A phenylalanine on a helix of the metazoan Defective in cullin neddylation protein stood out at this binding site, surrounded by side chains from several parts of an 83-residue minibinder.

Target sequence: MTRLGCDSIDKLRKRCETIDREIQDSQQFKDFYQFTFNFAKNPGQKGLDLEMAIAYWNFIFTGRFKFLDLWCEFLKSHYKRAIPKDTWNLLLEFSNTIDDTMSNYDEDGAWPVLIDEFVEYARPLITNATTPAASSNS

Starting binder sequence: SAELAAEERQIRQAMEDLDEGLERHARSVRLLSERQLRALRRRYGVDDPRQYGVEFMRAKWRAAKARLREELAEVQRRRRASQ

This is the structural model for those sequences.
């Protein structure tokens, strides 16, 4: 007699174990990411120097955040200041939620102003790279 | 003085916090995905991106700890001079 319930139960158990491990790894990565800000900044400073932030982001986010290079270029050209803790922390959440065209970005959400500004900067560059030139007469 | 003793305790605590932080980061480097490891190999031209990351973090830890050691030595000199 086949053990139909046993095979199905085993597949479900393995799926639950995979989900549990993924949740634990995501929490460990978030903890690691958020702790990195304090580790990387100079003692006595509130913000993280931009050069250092970019170096750590390139290590942590290469292959993980689609807009990493665009984000770093935006900061070097338009911001040029130390990174606040809230911006550092919320960039991880942004990287986990934003779609490839930034179409799901909520301008009314509780995002830091710097991330709002980045989306305004980035959307035209993404659109121009993927969309034929629009009719221009008027 | 009591102020110098308190300052010395704060510096020693900060050094311990740095050591704990480095150990925590060294353990966390394993959370990099295979996709990230492949991309890091390409970006930095390294065979072992986890080891690269540990060395990168250790260099930053070393610089911060060296500054704290200098501060500690100065406070200790001032305490001896105030005896």
């Amino acid at each position: 007699m086949t053990r139909l319930g046993c095979d199905s139960i085993d597949k479900l158990r393995k799926r639950c174990e995979t989900i549990d491990r993924e949740i634990q790894d995501s929490q460990q990565f978030k903890d690691f990411y958020q702790f990195t800000f304090n580790f990387a900044k100079n003692p006595g400073q509130k913000g993280l120097d931009l050069e250092m932030a970019i170096a750590y982001w390139n290590f942590i986010f290469t292959g993980r955040f689609k807009f990493l290079d665009l984000w770093c270029e935006f900061l070097k050209s338009h911001y040029k200041r130390a990174i606040p803790k809230d911006t550092w922390n919320l960039l991880l959440e942004f990287s986990n939620t934003i779609d490839d065209t930034m179409s799901n970005y909520d301008e009314d959400g509780a995002w830091p102003v710097l991330i709002d500004e980045f989306v305004e900067y980035a959307r035209p560059l993404i659109t121009n790279a993927t969309t034929p030139a629009a009719s221009s007469n008027s | 003085s009591a102020e110098l003793a308190a300052e010395e305790r704060q510096i020693r605590q900060a050094m311990e916090d740095l050591d704990e932080g480095l150990e925590r980061h060294a353990r966390s480097v394993r959370l990099l995905s295979e996709r990230q490891l492949r991309a890091l190999r390409r970006r930095y031209g390294v065979d072992d991106p986890r080891q690269y990351g540990v060395e990168f973090m250790r260099a930053k830890w070393r610089a911060a700890k060296a500054r704290l050691r200098e501060e500690l030595a100065e406070v200790q000199r001032r305490r001896r001079a105030s005896q």

That residue, target F59, touched binder L32, L40, Y52 and M57. The binder's first helix lay across target F32, F35 and F39, its second ran along the loop from target T62 to R64, and its third reached target M52, A55 and Y56. All structures and changes in binding described here came from computation, not from measurement. Each mutant was made from and compared with the current lead, initially the starting binder.

## Q36R

Q36R, in the second helix, was predicted to be very harmful. Binder Q36 had hydrogen-bonded to the backbone of target I60 and rested against G63 and R64. The mutant could not be placed reliably on the target, perhaps because the longer, charged arginine did not fit so close to the backbone.

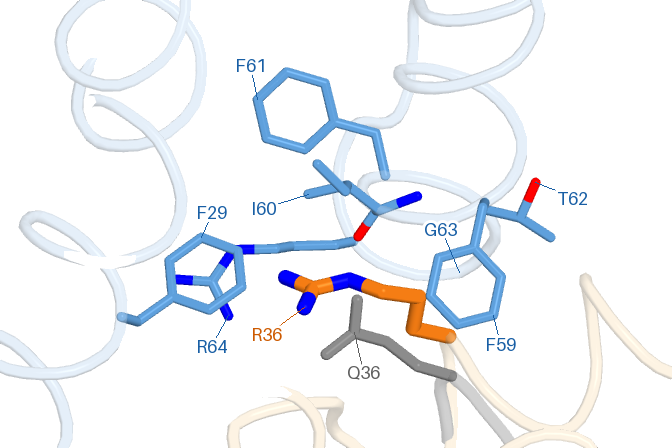
Q36R laid onto the lead's pose, with the old side chain in gray, the new one in orange and target residues, including I60, G63 and R64, in blue. These views use one predicted model apiece and draw its polar contacts as dashes; some don't hold up in repeat predictions, and the text doesn't count them.

## L31A

The first-helix mutation L31A was predicted to do substantial harm. The leucine had lain against target Q28 and F29, and with alanine no dependable binding arrangement emerged. A lone methyl group probably could not cover the same surface.

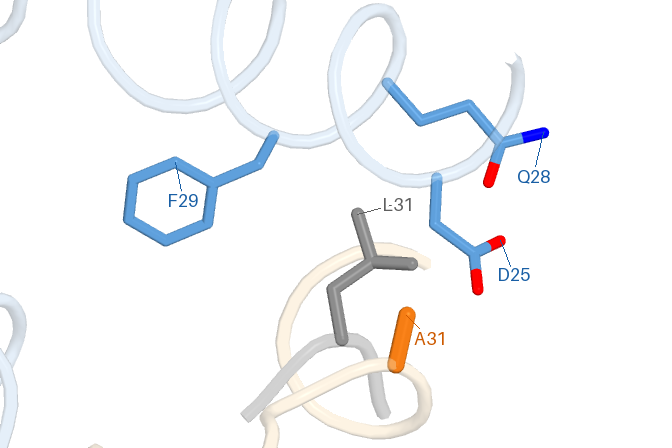
L31A overlaid on the lead's pose beside target D25, Q28 and F29.

## R43A

R43A, in the second helix, was very harmful in the prediction. The arginine had touched and hydrogen-bonded to target N58 and T62 while forming a salt bridge with D69. Alanine offers neither the charge nor the side-chain donors, which likely explained why the binder's placement became uncertain.

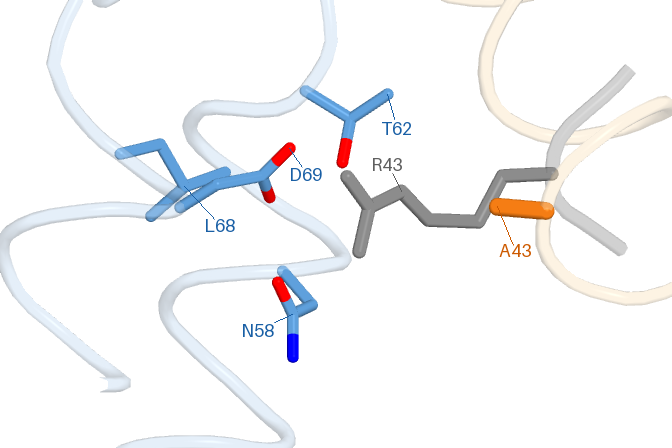
R43A with target N58, T62, L68 and D69.

## L40E

For L40E, also in the second helix, the predicted effect was severely harmful. The leucine had nestled against target F59 and T62, whereas the mutant had no well-defined pose. Burying a carboxylate against a phenyl ring, with no compensating charge, was probably costly.

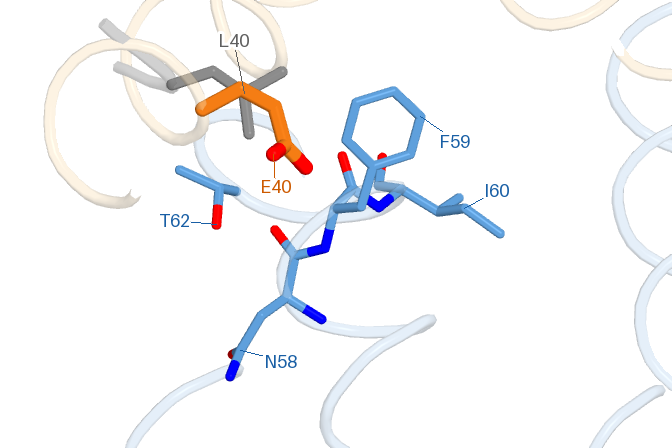
L40E superimposed on the lead's pose near target N58, F59, I60 and T62.

## L31P

L31P was predicted to be highly harmful. It removed the leucine that met target Q28 and F29 and left no trustworthy model of the complex. Proline can distort a helix, but helix-friendly alanine had also fared badly, suggesting that losing the leucine was enough.

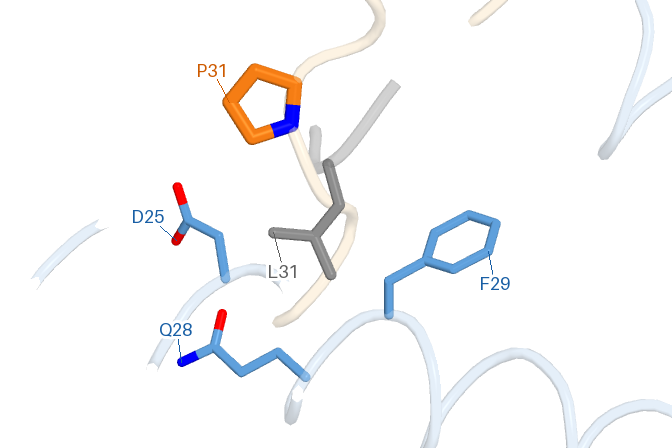
L31P laid onto the lead's pose with target D25, Q28 and F29.

## K60L

In the third helix, K60L was computed to be very harmful. The lysine had stretched along target M52 and Y56, and the mutant could not be positioned with confidence. Although these neighbours are largely nonpolar, a branched leucine may have lacked the reach or polar tip that suited the spot.

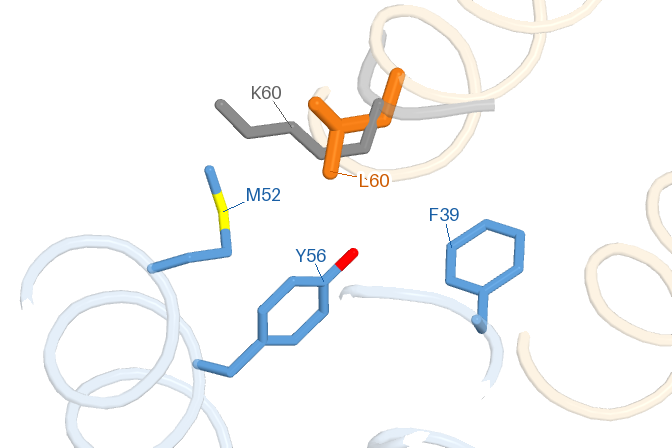
K60L overlaid on the lead's pose beside target F39, M52 and Y56.

## L31G

The prediction for L31G was strongly harmful. Glycine left no side chain to meet target Q28 and F29, and the binding mode became uncertain. The similar results for alanine, proline and glycine pointed to lost leucine packing as the shared cause.

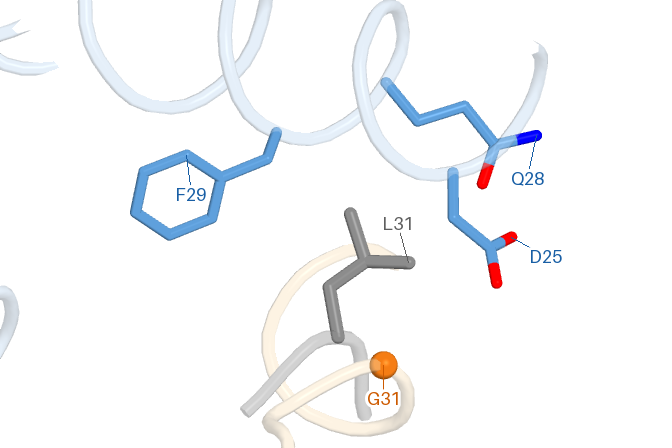
L31G superimposed on the lead's pose near target D25, Q28 and F29.

## A14D and K60H

Together, A14D and K60H were predicted to be very helpful, and this mutant became the current lead. Binder position 14, in the first helix, had no consistent target contact before or after. At position 60, histidine kept the contact with target M52 and exchanged Y56 for F39 and A40. Its flat, polar ring may have fitted this surface better than lysine or leucine, although neither mutation was tested alone.

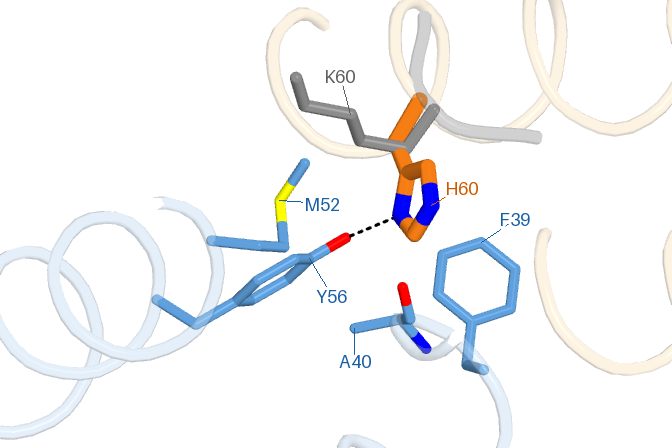
K60H with target F39, A40, M52 and Y56.

## R24M and R35D

The pair R24M and R35D was predicted to be harmless but brought no gain, and was not kept. In the first helix, methionine retained the arginine's contact with target F35 and added F32. In the second, position 35 only grazed target G63 with either residue, which may explain why reversing its charge was tolerated.

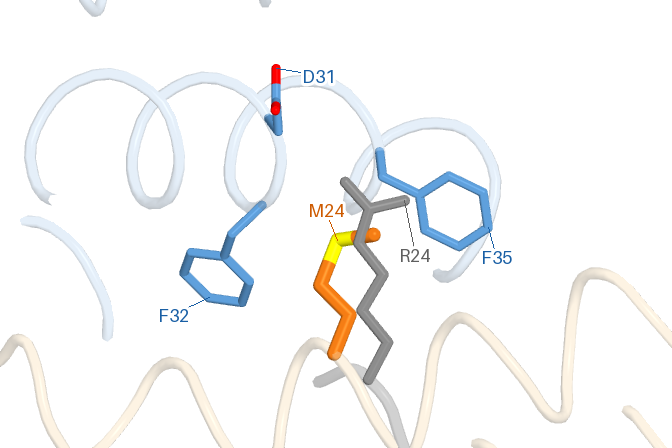
R24M beside target D31, F32 and F35.

## H25G

H25G, in the first helix, was predicted to be helpful and was carried forward. The histidine had pressed against target F32, F35 and F39 and hydrogen-bonded to T36, whereas glycine merely brushed F32 and F35. Binder R24 gained a hydrogen bond to the backbone of target D31, and binder M57 moved from target F32 and F59 to F39. The local losses did not explain the gain, but removing bulk may have let the helices settle more favorably.

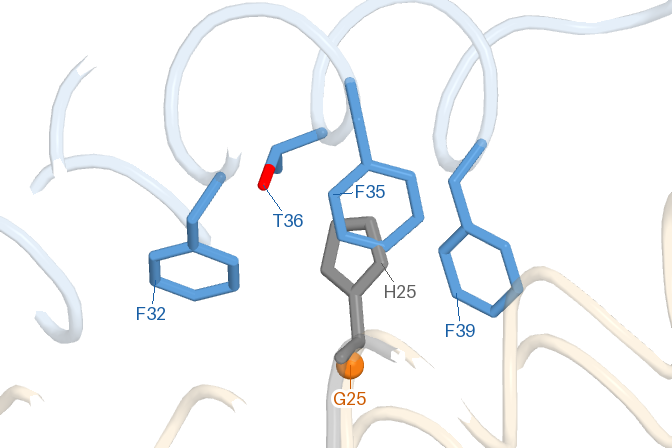
H25G facing target F32, F35, T36 and F39.

## S28Y and Y52L

Combining S28Y with Y52L was predicted to be harmful. The new first-helix tyrosine reached target F29 as well as F32, but the third-helix leucine gave up the contact with target F59. Binder L31 also lost target F29, and binder Q36 lost target G63, whose backbone now accepted a hydrogen bond from binder R35. Crowding at position 28, lost packing at 52, or both could have been responsible.

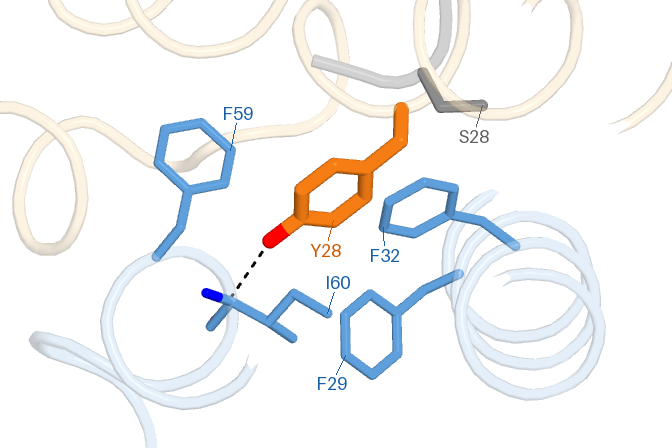
S28Y among target F29, F32, F59 and I60.

## R67H

R67H was predicted to be neutral and was not retained. Neither residue at this third-helix position engaged the target consistently, in keeping with a location outside the interface.

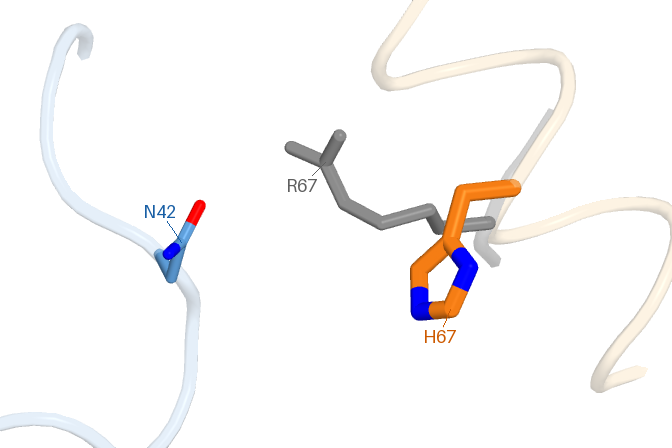
R67H shown with target N42.

## G21F and Q36H

The mutant carrying G21F and Q36H was predicted to be very harmful to binding. In the first helix, glycine had skimmed target F35 and F39, while phenylalanine covered these along with F32 and T36. Histidine at 36 hydrogen-bonded to the backbone of target I60 and T62 but lost the glutamine's packing against G63 and R64. Among other shifts, binder M57 returned from target F39 to F32. Given Q36R, losing the glutamine was a plausible cause, but the bulk at 21 could not be excluded.

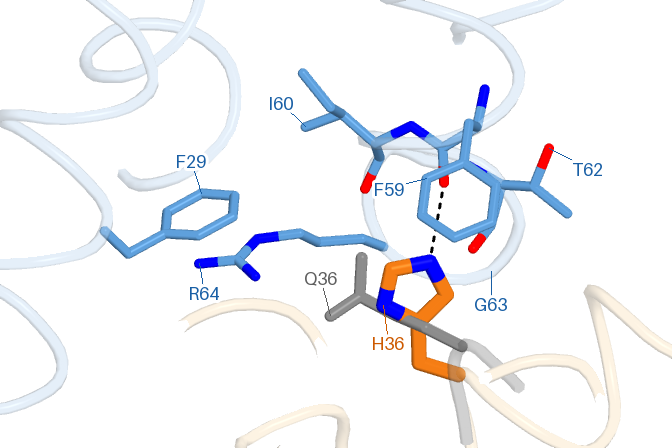
Q36H beside target I60, T62, G63 and R64.

## W61V

Predicted to be helpful, the third-helix mutation W61V joined the current lead. Tryptophan had made only glancing contact with target F39, whereas valine sat against the ring. Binder L18 and Y52 lost their contacts with target F39 and F59, respectively, and binder R24 lost its hydrogen bond to target D31. A better fit of the compact side chain may have outweighed these losses.

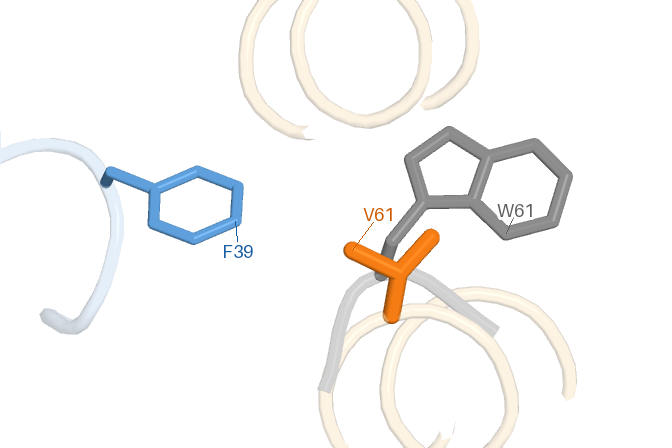
W61V next to target F39.

## R24K and R35I

R24K with R35I was predicted to be harmless, without improving on the current lead. Lysine lay against target F35 as arginine had, and isoleucine remained at the fringe of target G63. Neither binder position appeared to require arginine.

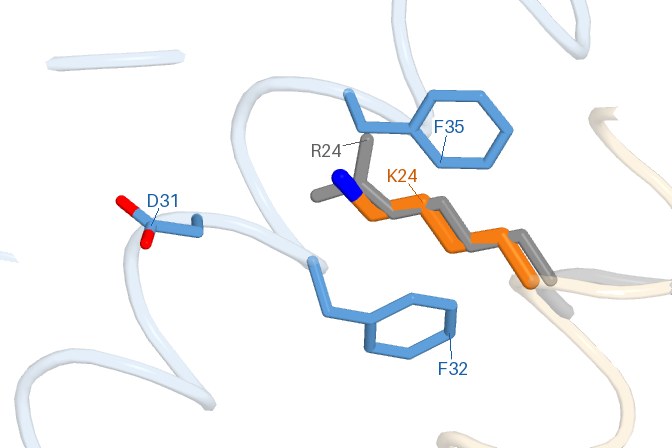
R24K with target D31, F32 and F35.

## L32M

In the loop after the first helix, L32M was predicted to be harmful. Both side chains met target F59, so the contacts alone did not explain the result. Branched leucine may have matched the ring better than flexible methionine.

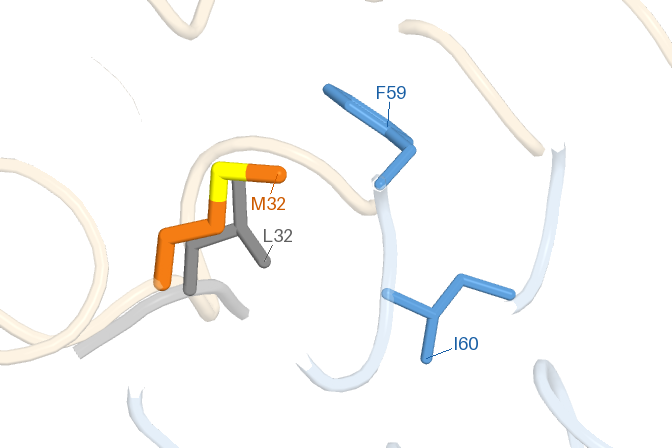
L32M near target F59 and I60.

## L40M

L40M left predicted binding essentially unchanged and was not adopted. Methionine preserved the contacts with target F59 and T62. Binder F56 and M57 gained contact with target F59, and binder Y44 hydrogen-bonded to the backbone of target N58. In exchange, binder L32 left target F59, and binder R43 lost its packing against target N58 and its hydrogen bond to T62. Set beside L40E, this suggested that position 40 needed nonpolar character more than an exact shape.

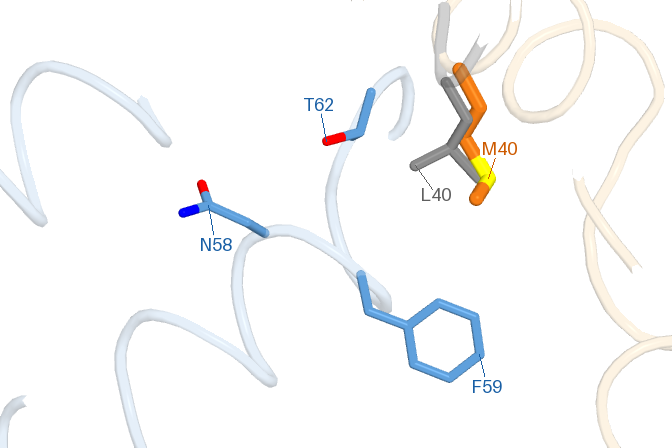
L40M against target N58, F59 and T62.

## The resulting binder

The best design carried A14D, H25G, K60H and W61V. It was predicted to bind far better than the starting binder, with a confidently modelled interface.

Final binder sequence: SAELAAEERQIRQDMEDLDEGLERGARSVRLLSERQLRALRRRYGVDDPRQYGVEFMRAHVRAAKARLREELAEVQRRRRASQ

In this model, binder H60 lay against target F39, A40 and Y56 and hydrogen-bonded to Y56. Binder D14 touched target P43, a contact not seen consistently when the mutation was introduced.

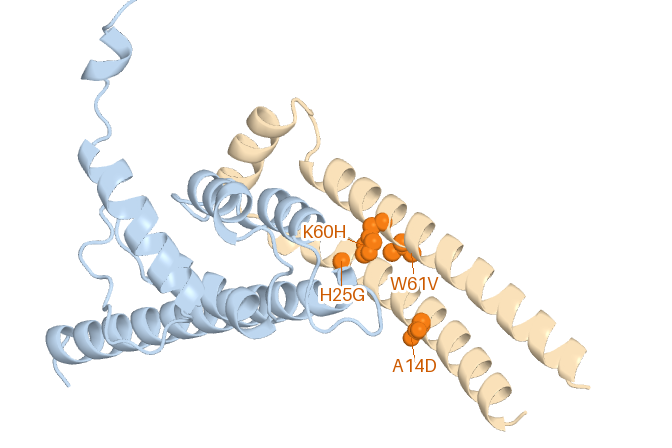
The final complex, with the target in pale blue, the binder in pale orange and the side chains that differ from the start as orange spheres.

## What the predictions favored

The predictions favored nonpolar side chains on the target's aromatic surface: leucine at binder position 31 against target F29, leucine at 32 against F59, and leucine or methionine at 40 against F59 and T62. Beside these, they favored specific polar partners, with glutamine at 36 bonding to the target I60 backbone and arginine at 43 engaging target N58, T62 and D69.

Around target F35 and F39, fit appeared to matter more than bulk. Glycine was preferred at binder position 25 and valine at 61, as was histidine at 60 when paired with aspartate at 14. Binder positions 24, 35 and 67 tolerated the mutations tried.

The predictions disfavored shortening binder L31 or R43, and placing methionine at 32, arginine at 36, glutamate at 40 or leucine at 60. Large aromatics at 21 and 28 also warranted caution, although each was tested only alongside another mutation. Added contacts did not by themselves mean better predicted binding.